# A helical minibinder against a DUF5615 family PIN-like protein

Let us begin with a tryptophan. It sat in a short helical turn of our target, a DUF5615 family PIN-like protein from the Terrabacteria group, between a leucine-rich helix and the strand leading to the end of the chain. Facing it was a 71-residue minibinder. All structures and binding effects here were computed, not measured.

The target sequence: MLRLLSDENFNGDIVRGLFLRQPDLDLVRVQDVGLRKVDDQAILDWAANNERILLTHDRATMPDFAYERLARGEQMAGLFVVNDRMPVRQVIDELLLLIDCSEQPEWKGVVLYLPL

The starting binder: MRRELVRQIFRIFIKIFERKGLDKATLLSRFRRFLRQNMPVFDLTEEDLEEFMEEFEEEFEEEFEEEEEEQ

Folding the sequences together gives this model.
Amino acid sequence: MLRLLSDENFNGDIVRGLFLRQPDLDLVRVQDVGLRKVDDQAILDWAANNERILLTHDRATMPDFAYERLARGEQMAGLFVVNDRMPVRQVIDELLLLIDCSEQPEWKGVVLYLPL
Amino acid sequence: MRRELVRQIFRIFIKIFERKGLDKATLLSRFRRFLRQNMPVFDLTEEDLEEFMEEFEEEFEEEFEEEEEEQ
């Protein structure tokens, strides 16, 4: 089972659809863990410290921050960058496939773009 | 060291692409893109990437043949 963190702007329809299909999903939202209005680097720090793969729609800046962390030798559990123009059903299907087909350590330090 | 992780992720891509019904060419193209996006993470040179893609073409053929028998 993957351990996921969605950032504040991640599409809530995706999160709701994931939980409908897999009620025991291990996903927390940034807004639910007291990280409202924190910057992207603080979110990445929290995700790394809590060993959660971060889900984001931010293709413009979040990957650059992740690469900067890795260049400094800092850890990252993983970053899934989801195109915000993907149909919601397609995102849910691909994320459930990732959850079913992979294990948490396999994504350590990895930036993965969806759609695959 | 990190070579085994690259292979593990390729097997994940195989499983996912088979369930999506996408073809071998699409899988290999998408995995090459994935490797290029993560070359520093895996300590890959361009030569390493090409060696992996050759290995994966062979491995995909093995996986594809097994799935055809099961279906």
């Amino acid at each position: 089972m993957l351990r996921l963190l969605s950032d504040e702007n991640f599409n809530g329809d995706i999160v709701r659809g994931l939980f409908l299909r897999q009620p025991d999903l291990d996903l927390v939202r940034v807004q639910d863990v007291g990280l409202r209005k924190v910057d992207d680097q603080a979110i990445l720090d929290w995700a790394a410290n809590n060993e959660r793969i971060l889900l984001t729609h931010d293709r413009a800046t979040m990957p650059d921050f992740a690469y900067e962390r890795l260049a400094r030798g800092e850890q990252m559990a993983g970053l899934f960058v989801v195109n915000d123009r993907m149909p919601v059903r397609q995102v849910i299907d691909e994320l459930l496939l990732l959850i079913d087909c992979s294990e948490q350590p396999e994504w350590k330090g990895v930036v993965l773009y969806l759609p695959l | 060291m990190r070579r085994e992780l690259v292979r593990q992720i390729f097997r994940i891509f195989i499983k996912i692409f088979e369930r999506k019904g996408l073809d071998k060419a699409t899988l290999l193209s998408r995995f090459r893109r994935f490797l290029r996006q993560n070359m520093p993470v895996f300590d890959l040179t361009e030569e390493d990437l090409e060696e992996f893609m050759e290995e994966f073409e062979e491995e995909f053929e093995e996986e594809f043949e097994e799935e055809e028998e099961e279906q």

The binder's first helix lay along the target from Glu94 to that tryptophan, Trp107, and also reached Leu112 and the terminal Leu116. Its second helix followed the target from Gly109 to Leu116 and touched the target's Tyr67. As we go, every replaced residue is the binder's, and anything numbered 94 or higher is the target's.

## The strand and its neighbouring helix

The first variant had glutamate in place of Leu5, tyrosine in place of Phe17 and isoleucine in place of Phe34. Its predicted recognition of the target was poorer than the starting design's. Position 5 left Glu106, Tyr17 only grazed Leu116, and Ile34 kept Leu112 but lost Val110. The binder's Ile9 also came off Trp107, so thinner packing may have been the cost.

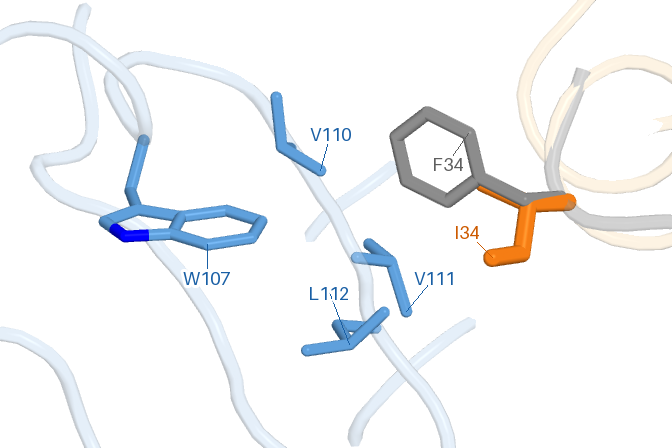
Isoleucine (orange) in place of Phe34 (gray), with the target's Trp107, Val110, Val111 and Leu112 in blue. Only one of the repeated predictions is pictured each time, with dashes for its possible hydrogen bonds; only those that persist from model to model count as bonds in the text.

Next came glutamine in place of Arg19, threonine in place of Lys20 and tryptophan in place of Phe34. The calculation placed this variant far below the starting design. No reliable pose emerged. Arg19 and Lys20 had formed salt bridges with Asp100 and Glu94, which neutral side chains cannot do, but we cannot separate that from the bulkier ring at 34.

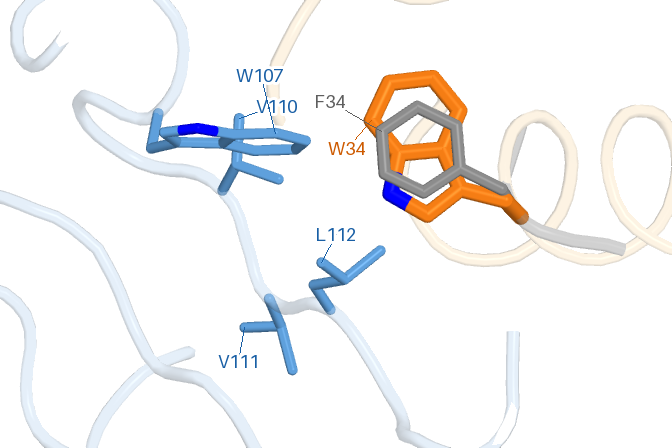
Tryptophan in place of Phe34, laid onto the earlier pose beside the target's Trp107, Val110 and Leu112.

Glutamate in place of Leu5, arginine in place of Gln37 and lysine in place of Val41 greatly weakened predicted binding. The binder shifted: position 5 moved from Glu106 to the target's Tyr67, Val110 and Val111, while position 37 left Tyr67 for the Pro115 backbone. New contacts formed, but apparently did not make up for the binder's Phe13 losing Leu112 and Ile16 losing Leu116.

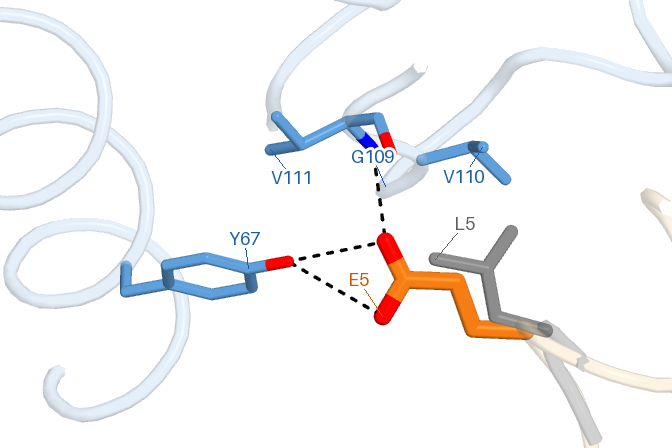
Glutamate in place of Leu5 near the target's Tyr67, Val110 and Val111, with the old binder laid onto the new pose.

For leucine in place of Lys20, glycine in place of Asp43 and proline in place of Glu69, the direction of predicted binding was upward. Leu20 gave up the Glu94 salt bridge and stayed against Leu97, plausibly a better partner for a hydrophobic side chain. Neither loop position held a steady target contact, though either could have contributed indirectly. All three replacements were carried forward.

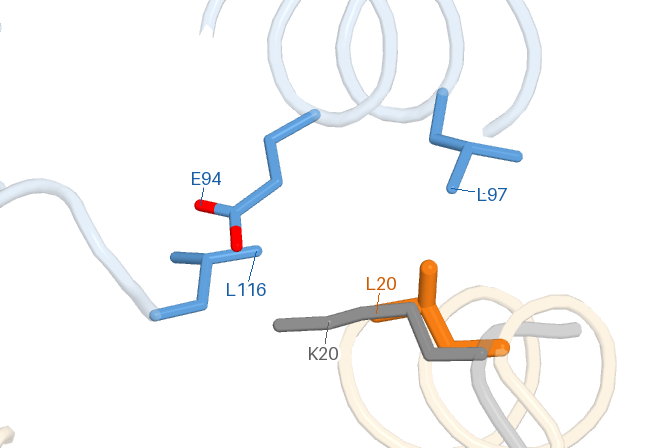
Leucine in place of Lys20, with the target's Glu94, Leu97 and Leu116.

With leucine in place of Phe13, valine in place of Ile16 and tryptophan in place of Phe34, modelled recognition was far poorer than in the best design so far. Val16 kept its partners, but Leu13 no longer reached Leu112, and Trp34 merely brushed the strand. The binder's Arg33 and Gln37 also lost hydrogen bonds to the target backbone, suggesting that the second helix sat less well.

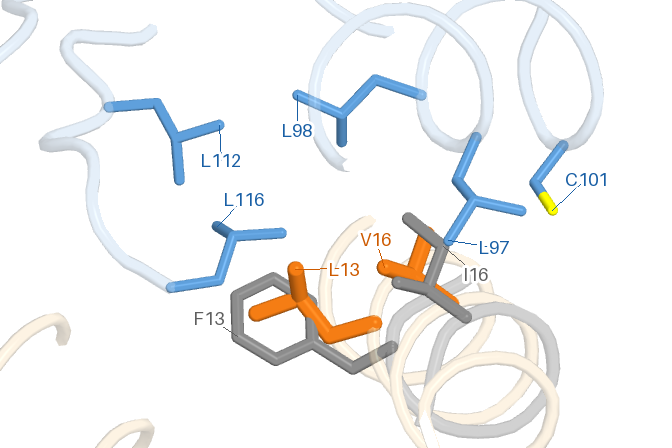
Valine in place of Ile16 and leucine in place of Phe13, with the target's Leu97, Leu98, Cys101, Leu112 and Leu116.

## Around the tryptophan and the chain's terminus

Now consider lysine in place of Leu5, valine in place of Leu49 and valine in place of Phe52. The prediction put this variant about level with the best design so far, and it was not kept. Lys5 still lay against Glu106 and added a hydrogen bond to the Lys108 backbone. The valines, in the third helix, made no lasting target contact.

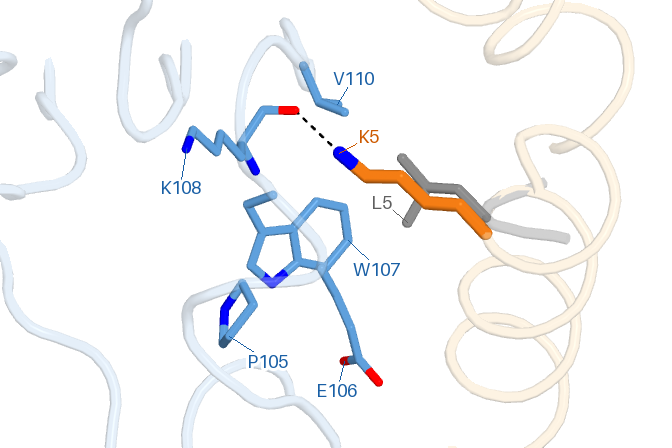
Lysine in place of Leu5, with the target's Glu106, Trp107 and Lys108.

Lysine in place of Leu5, glutamine in place of Ile9 and leucine in place of Glu59 strengthened predicted binding, and all were kept. Lys5 bonded to the Lys108 backbone, and Gln9 to the Glu106 backbone while still resting on Trp107. Exposed backbone in a turn generally welcomes polar partners. Since Lys5 had brought no gain in its previous company, Gln9 or the noncontacting Leu59 may have mattered, but neither was tested alone.

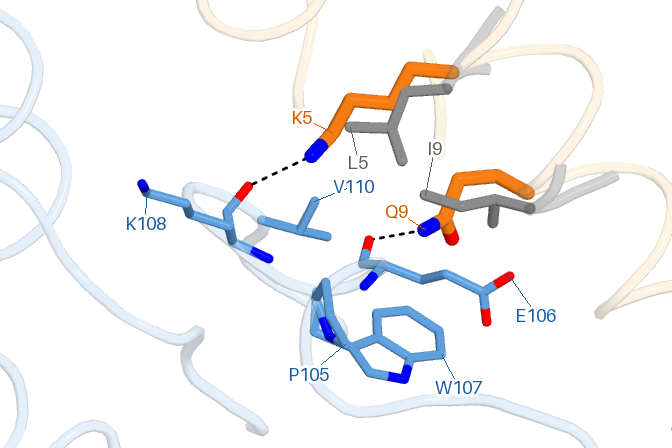
Glutamine in place of Ile9 and lysine in place of Leu5, with the target's Glu106, Trp107 and Lys108.

With methionine in place of Ile12, lysine in place of Arg19 and histidine in place of Arg30, computed binding moved downward. Lys19 preserved the Asp100 salt bridge, and His30 the hold on Leu116. Met12, however, lost Glu106, while the binder's Gln9 came off Trp107 and Phe13 off Leu112. The first helix may have fitted less snugly.

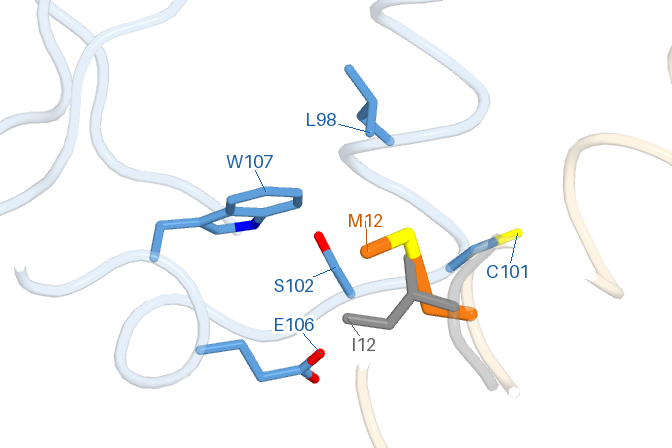
Methionine in place of Ile12, with the target's Cys101, Ser102, Glu106 and Trp107.

In the variant with asparagine in place of Lys5 and glutamate in place of both Arg30 and Arg33, predicted recognition was far poorer than in the best design so far. There was no trustworthy pose to inspect. Both arginines had been near Leu116, where the modelled chain ends in a carboxylate, so charge repulsion is a reasonable guess.

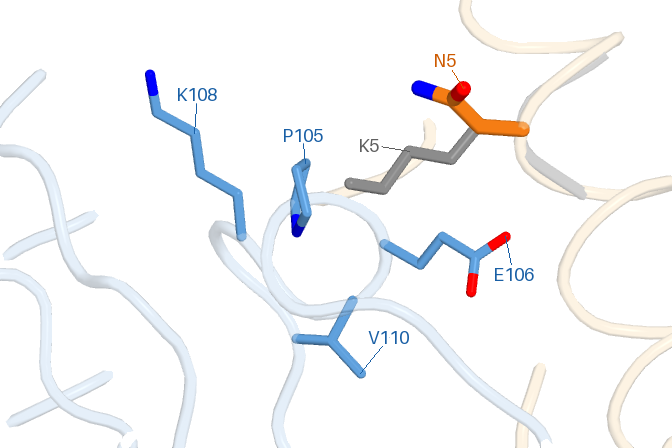
Asparagine in place of Lys5, laid onto the earlier pose near the target's Pro105, Glu106 and Lys108.

Arginine in place of Lys5, methionine in place of Gln9 and histidine in place of Arg30 were computed to be roughly level with the best design so far, which stayed unchanged. Arg5 bonded to the backbones of Glu106 and Lys108, perhaps offsetting the hydrogen bond lost at position 9. Met9 lay against Glu106 and Trp107, and His30 again held Leu116.

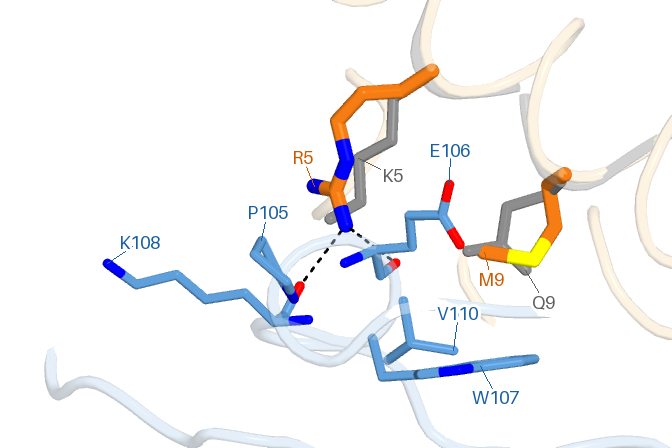
Arginine in place of Lys5 and methionine in place of Gln9, with the target's Glu106, Trp107 and Lys108.

Alanine in place of Gln9, glutamine in place of Ile12 and lysine in place of Arg19 sharply weakened expected binding. The binder could not be placed with confidence. Gln9 and Ile12 had both covered Trp107, and shortening one while making the other polar may have deprived that ring of good packing.

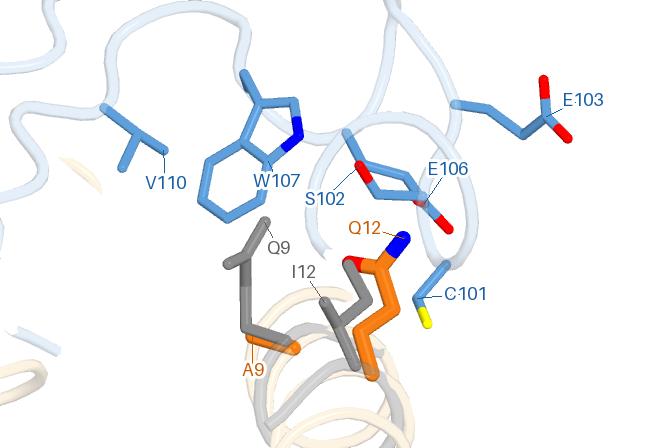
Glutamine in place of Ile12 and alanine in place of Gln9, laid onto the earlier pose by the target's Ser102, Glu106 and Trp107.

## The hydrophobic centre

For threonine in place of Phe13 and leucine in place of both Gln37 and Phe42, predicted binding went steeply downward. The pose was uncertain, so we have only the old contacts. Phe13 had rested on Leu112, Gln37 had met the target's Tyr67 and Tyr113, and Phe42 had skimmed Val110. A small polar threonine would probably cover Leu112 poorly.

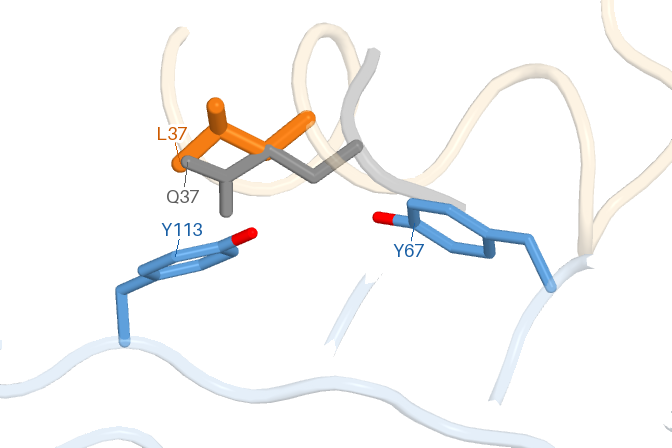
Leucine in place of Gln37, with the target's Tyr67 and Tyr113.

With valine in place of Ile16, isoleucine in place of Phe34 and asparagine in place of Phe42, modelled recognition was much poorer than in the best design so far. Val16 lost Leu98 and Leu116, Ile34 lost Trp107 and Val110, and Asn42 made no steady contact. The binder's Phe13 gained neighbours, but its Gln9 let go of the turn. Shrinking two central side chains together seems to have left the interface underfilled.

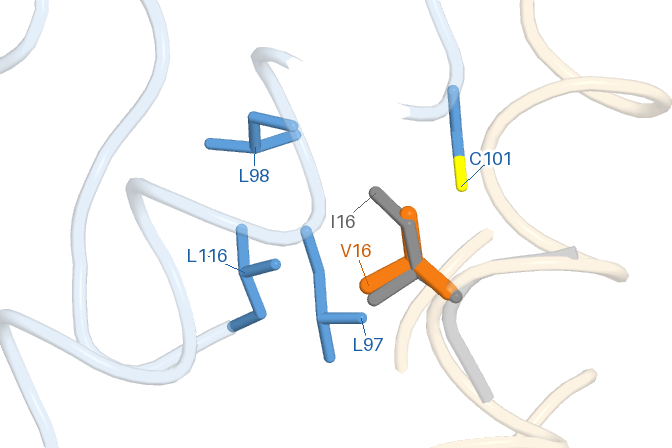
Valine in place of Ile16, with the target's Leu97, Leu98, Cys101 and Leu116.

Then came isoleucine in place of Phe13, methionine in place of Ile16 and leucine in place of Arg30. The calculation placed them far below the best design so far, with no dependable pose. Two side chains facing the target's leucines changed shape, and Leu30 could not offer arginine's hydrogen bond to Leu116. Any of these could have contributed.

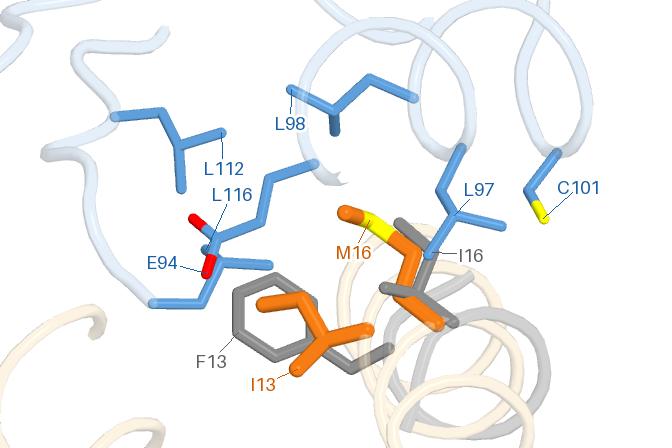
Methionine in place of Ile16 and isoleucine in place of Phe13, with the target's Leu97, Leu98, Leu112 and Leu116.

## The rim and the surfaces it borders

Serine in place of Gln8, lysine in place of Leu22 and isoleucine in place of Pro40 strengthened predicted binding, and all three were carried forward. None of the old residues had steadily touched the target. Now Ser8 made a hydrogen bond to Glu106, and Ile40 met the target's Leu70, while Lys22 stayed free in its loop. Widening the interface may have helped, as may removing a proline from the second helix.

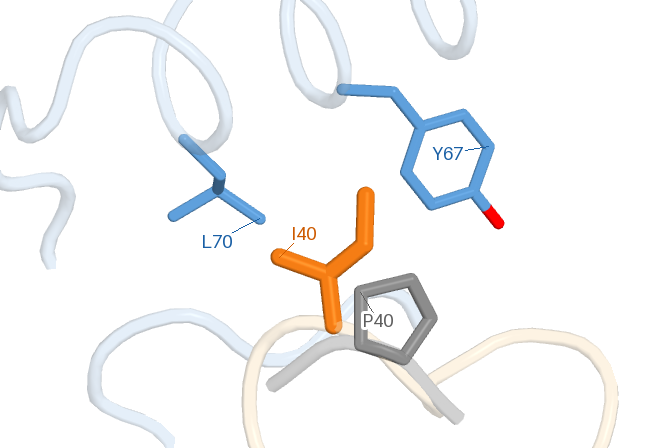
Isoleucine in place of Pro40, with the target's Tyr67 and Leu70.

With leucine in place of Ile16 and glutamate in place of both Arg19 and Phe34, predicted binding showed no clear movement, and the variant was set aside. Leu16 kept all of isoleucine's partners. Glu19 stayed on Leu97 without the Asp100 salt bridge, Glu34 only brushed its neighbours, and the binder's Arg30 moved its hydrogen bond to the Tyr113 backbone. The contacts do not explain why such drastic replacements were tolerated.

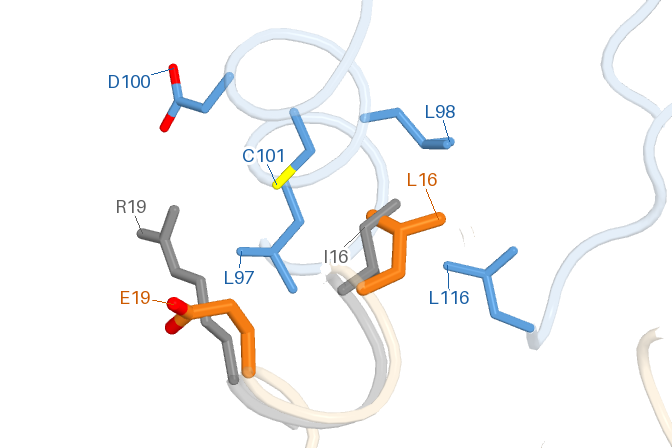
Leucine in place of Ile16 and glutamate in place of Arg19, with the target's Leu97, Leu98, Asp100 and Cys101.

In the variant with lysine in place of Arg19 and isoleucine in place of both Gln37 and Asn38, computed recognition was far poorer than in the best design so far. No convincing pose was found. Lysine at 19 had earlier kept the salt bridge, so suspicion falls on the isoleucines. Asn38 had bonded to the Val111 backbone, which an isoleucine side chain cannot do, and Gln37 had leaned on Tyr113.

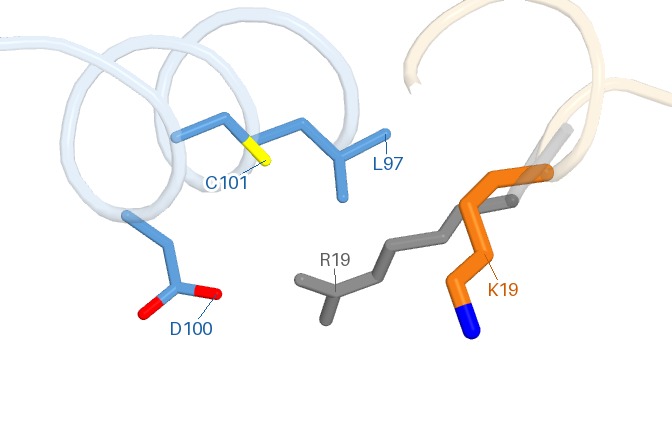
Lysine in place of Arg19, laid onto the earlier pose beside the target's Leu97, Asp100 and Cys101.

Leucine in place of Gln9, serine in place of Asp23 and glutamate in place of Gly43 came out about level with the best design so far in the prediction, and were not adopted. Leu9 touched Glu106 and Trp107 without the hydrogen bond, and neither loop residue engaged the target. As with methionine, packing seemed able to stand in for that bond.

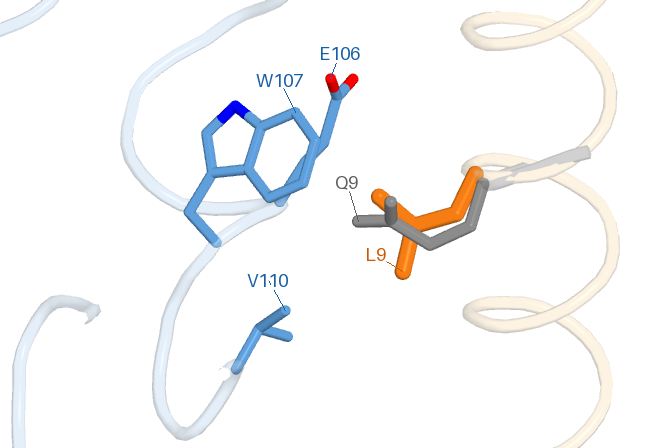
Leucine in place of Gln9, with the target's Glu106, Trp107 and Val110.

## The whole interface

The best design overall was predicted to bind far better than the start, with a confidently modelled interface. It carried Lys5, Ser8, Gln9, Leu20 and Ile40 against the target, and Lys22, Gly43, Leu59 and Pro69 elsewhere.

Its sequence: MRREKVRSQFRIFIKIFERLGKDKATLLSRFRRFLRQNMIVFGLTEEDLEEFMEEFEELFEEEFEEEEPEQ

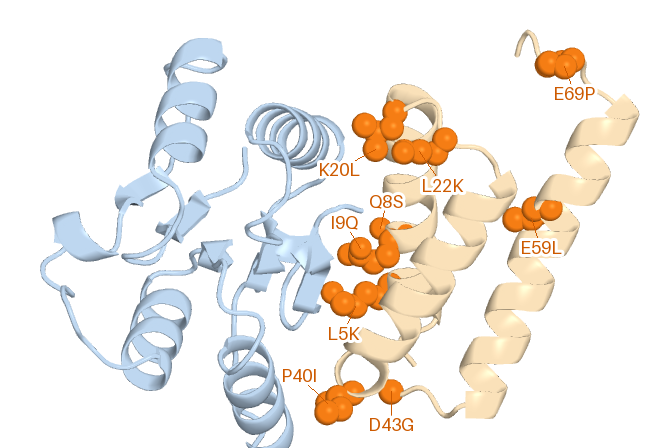
The final complex, with the target pale blue, the binder pale orange and side chains that differ from the start as orange spheres.

So what did this target want? Replacements always came in groups, so each preference is an inference. At the centre, the predictions favored substantial hydrophobic side chains on the binder's first helix: Ile12 against Trp107, Phe13 against Leu112, isoleucine or leucine at 16, and Leu20 beside Leu97. At the turn they favored lysine or arginine at 5 for the target backbone, Ser8 for Glu106, and glutamine, methionine or leucine at 9 to reach Trp107.

On the second helix they favored arginine or histidine at 30 for Leu116, Gln37 and Asn38 along the strand, and Ile40 against the target's Leu70. The salt bridges from binder positions 19 and 20 looked dispensable. Position 34 remained ambiguous: phenylalanine was retained and glutamate tolerated once, whereas isoleucine and tryptophan appeared only in poorer variants.

The predictions argued against losing the ring at 13, valine at 16, a polar residue at 12 alongside a small one at 9, acids at 5 or at 30 and 33, and hydrophobic replacements for the amides at 37 and 38.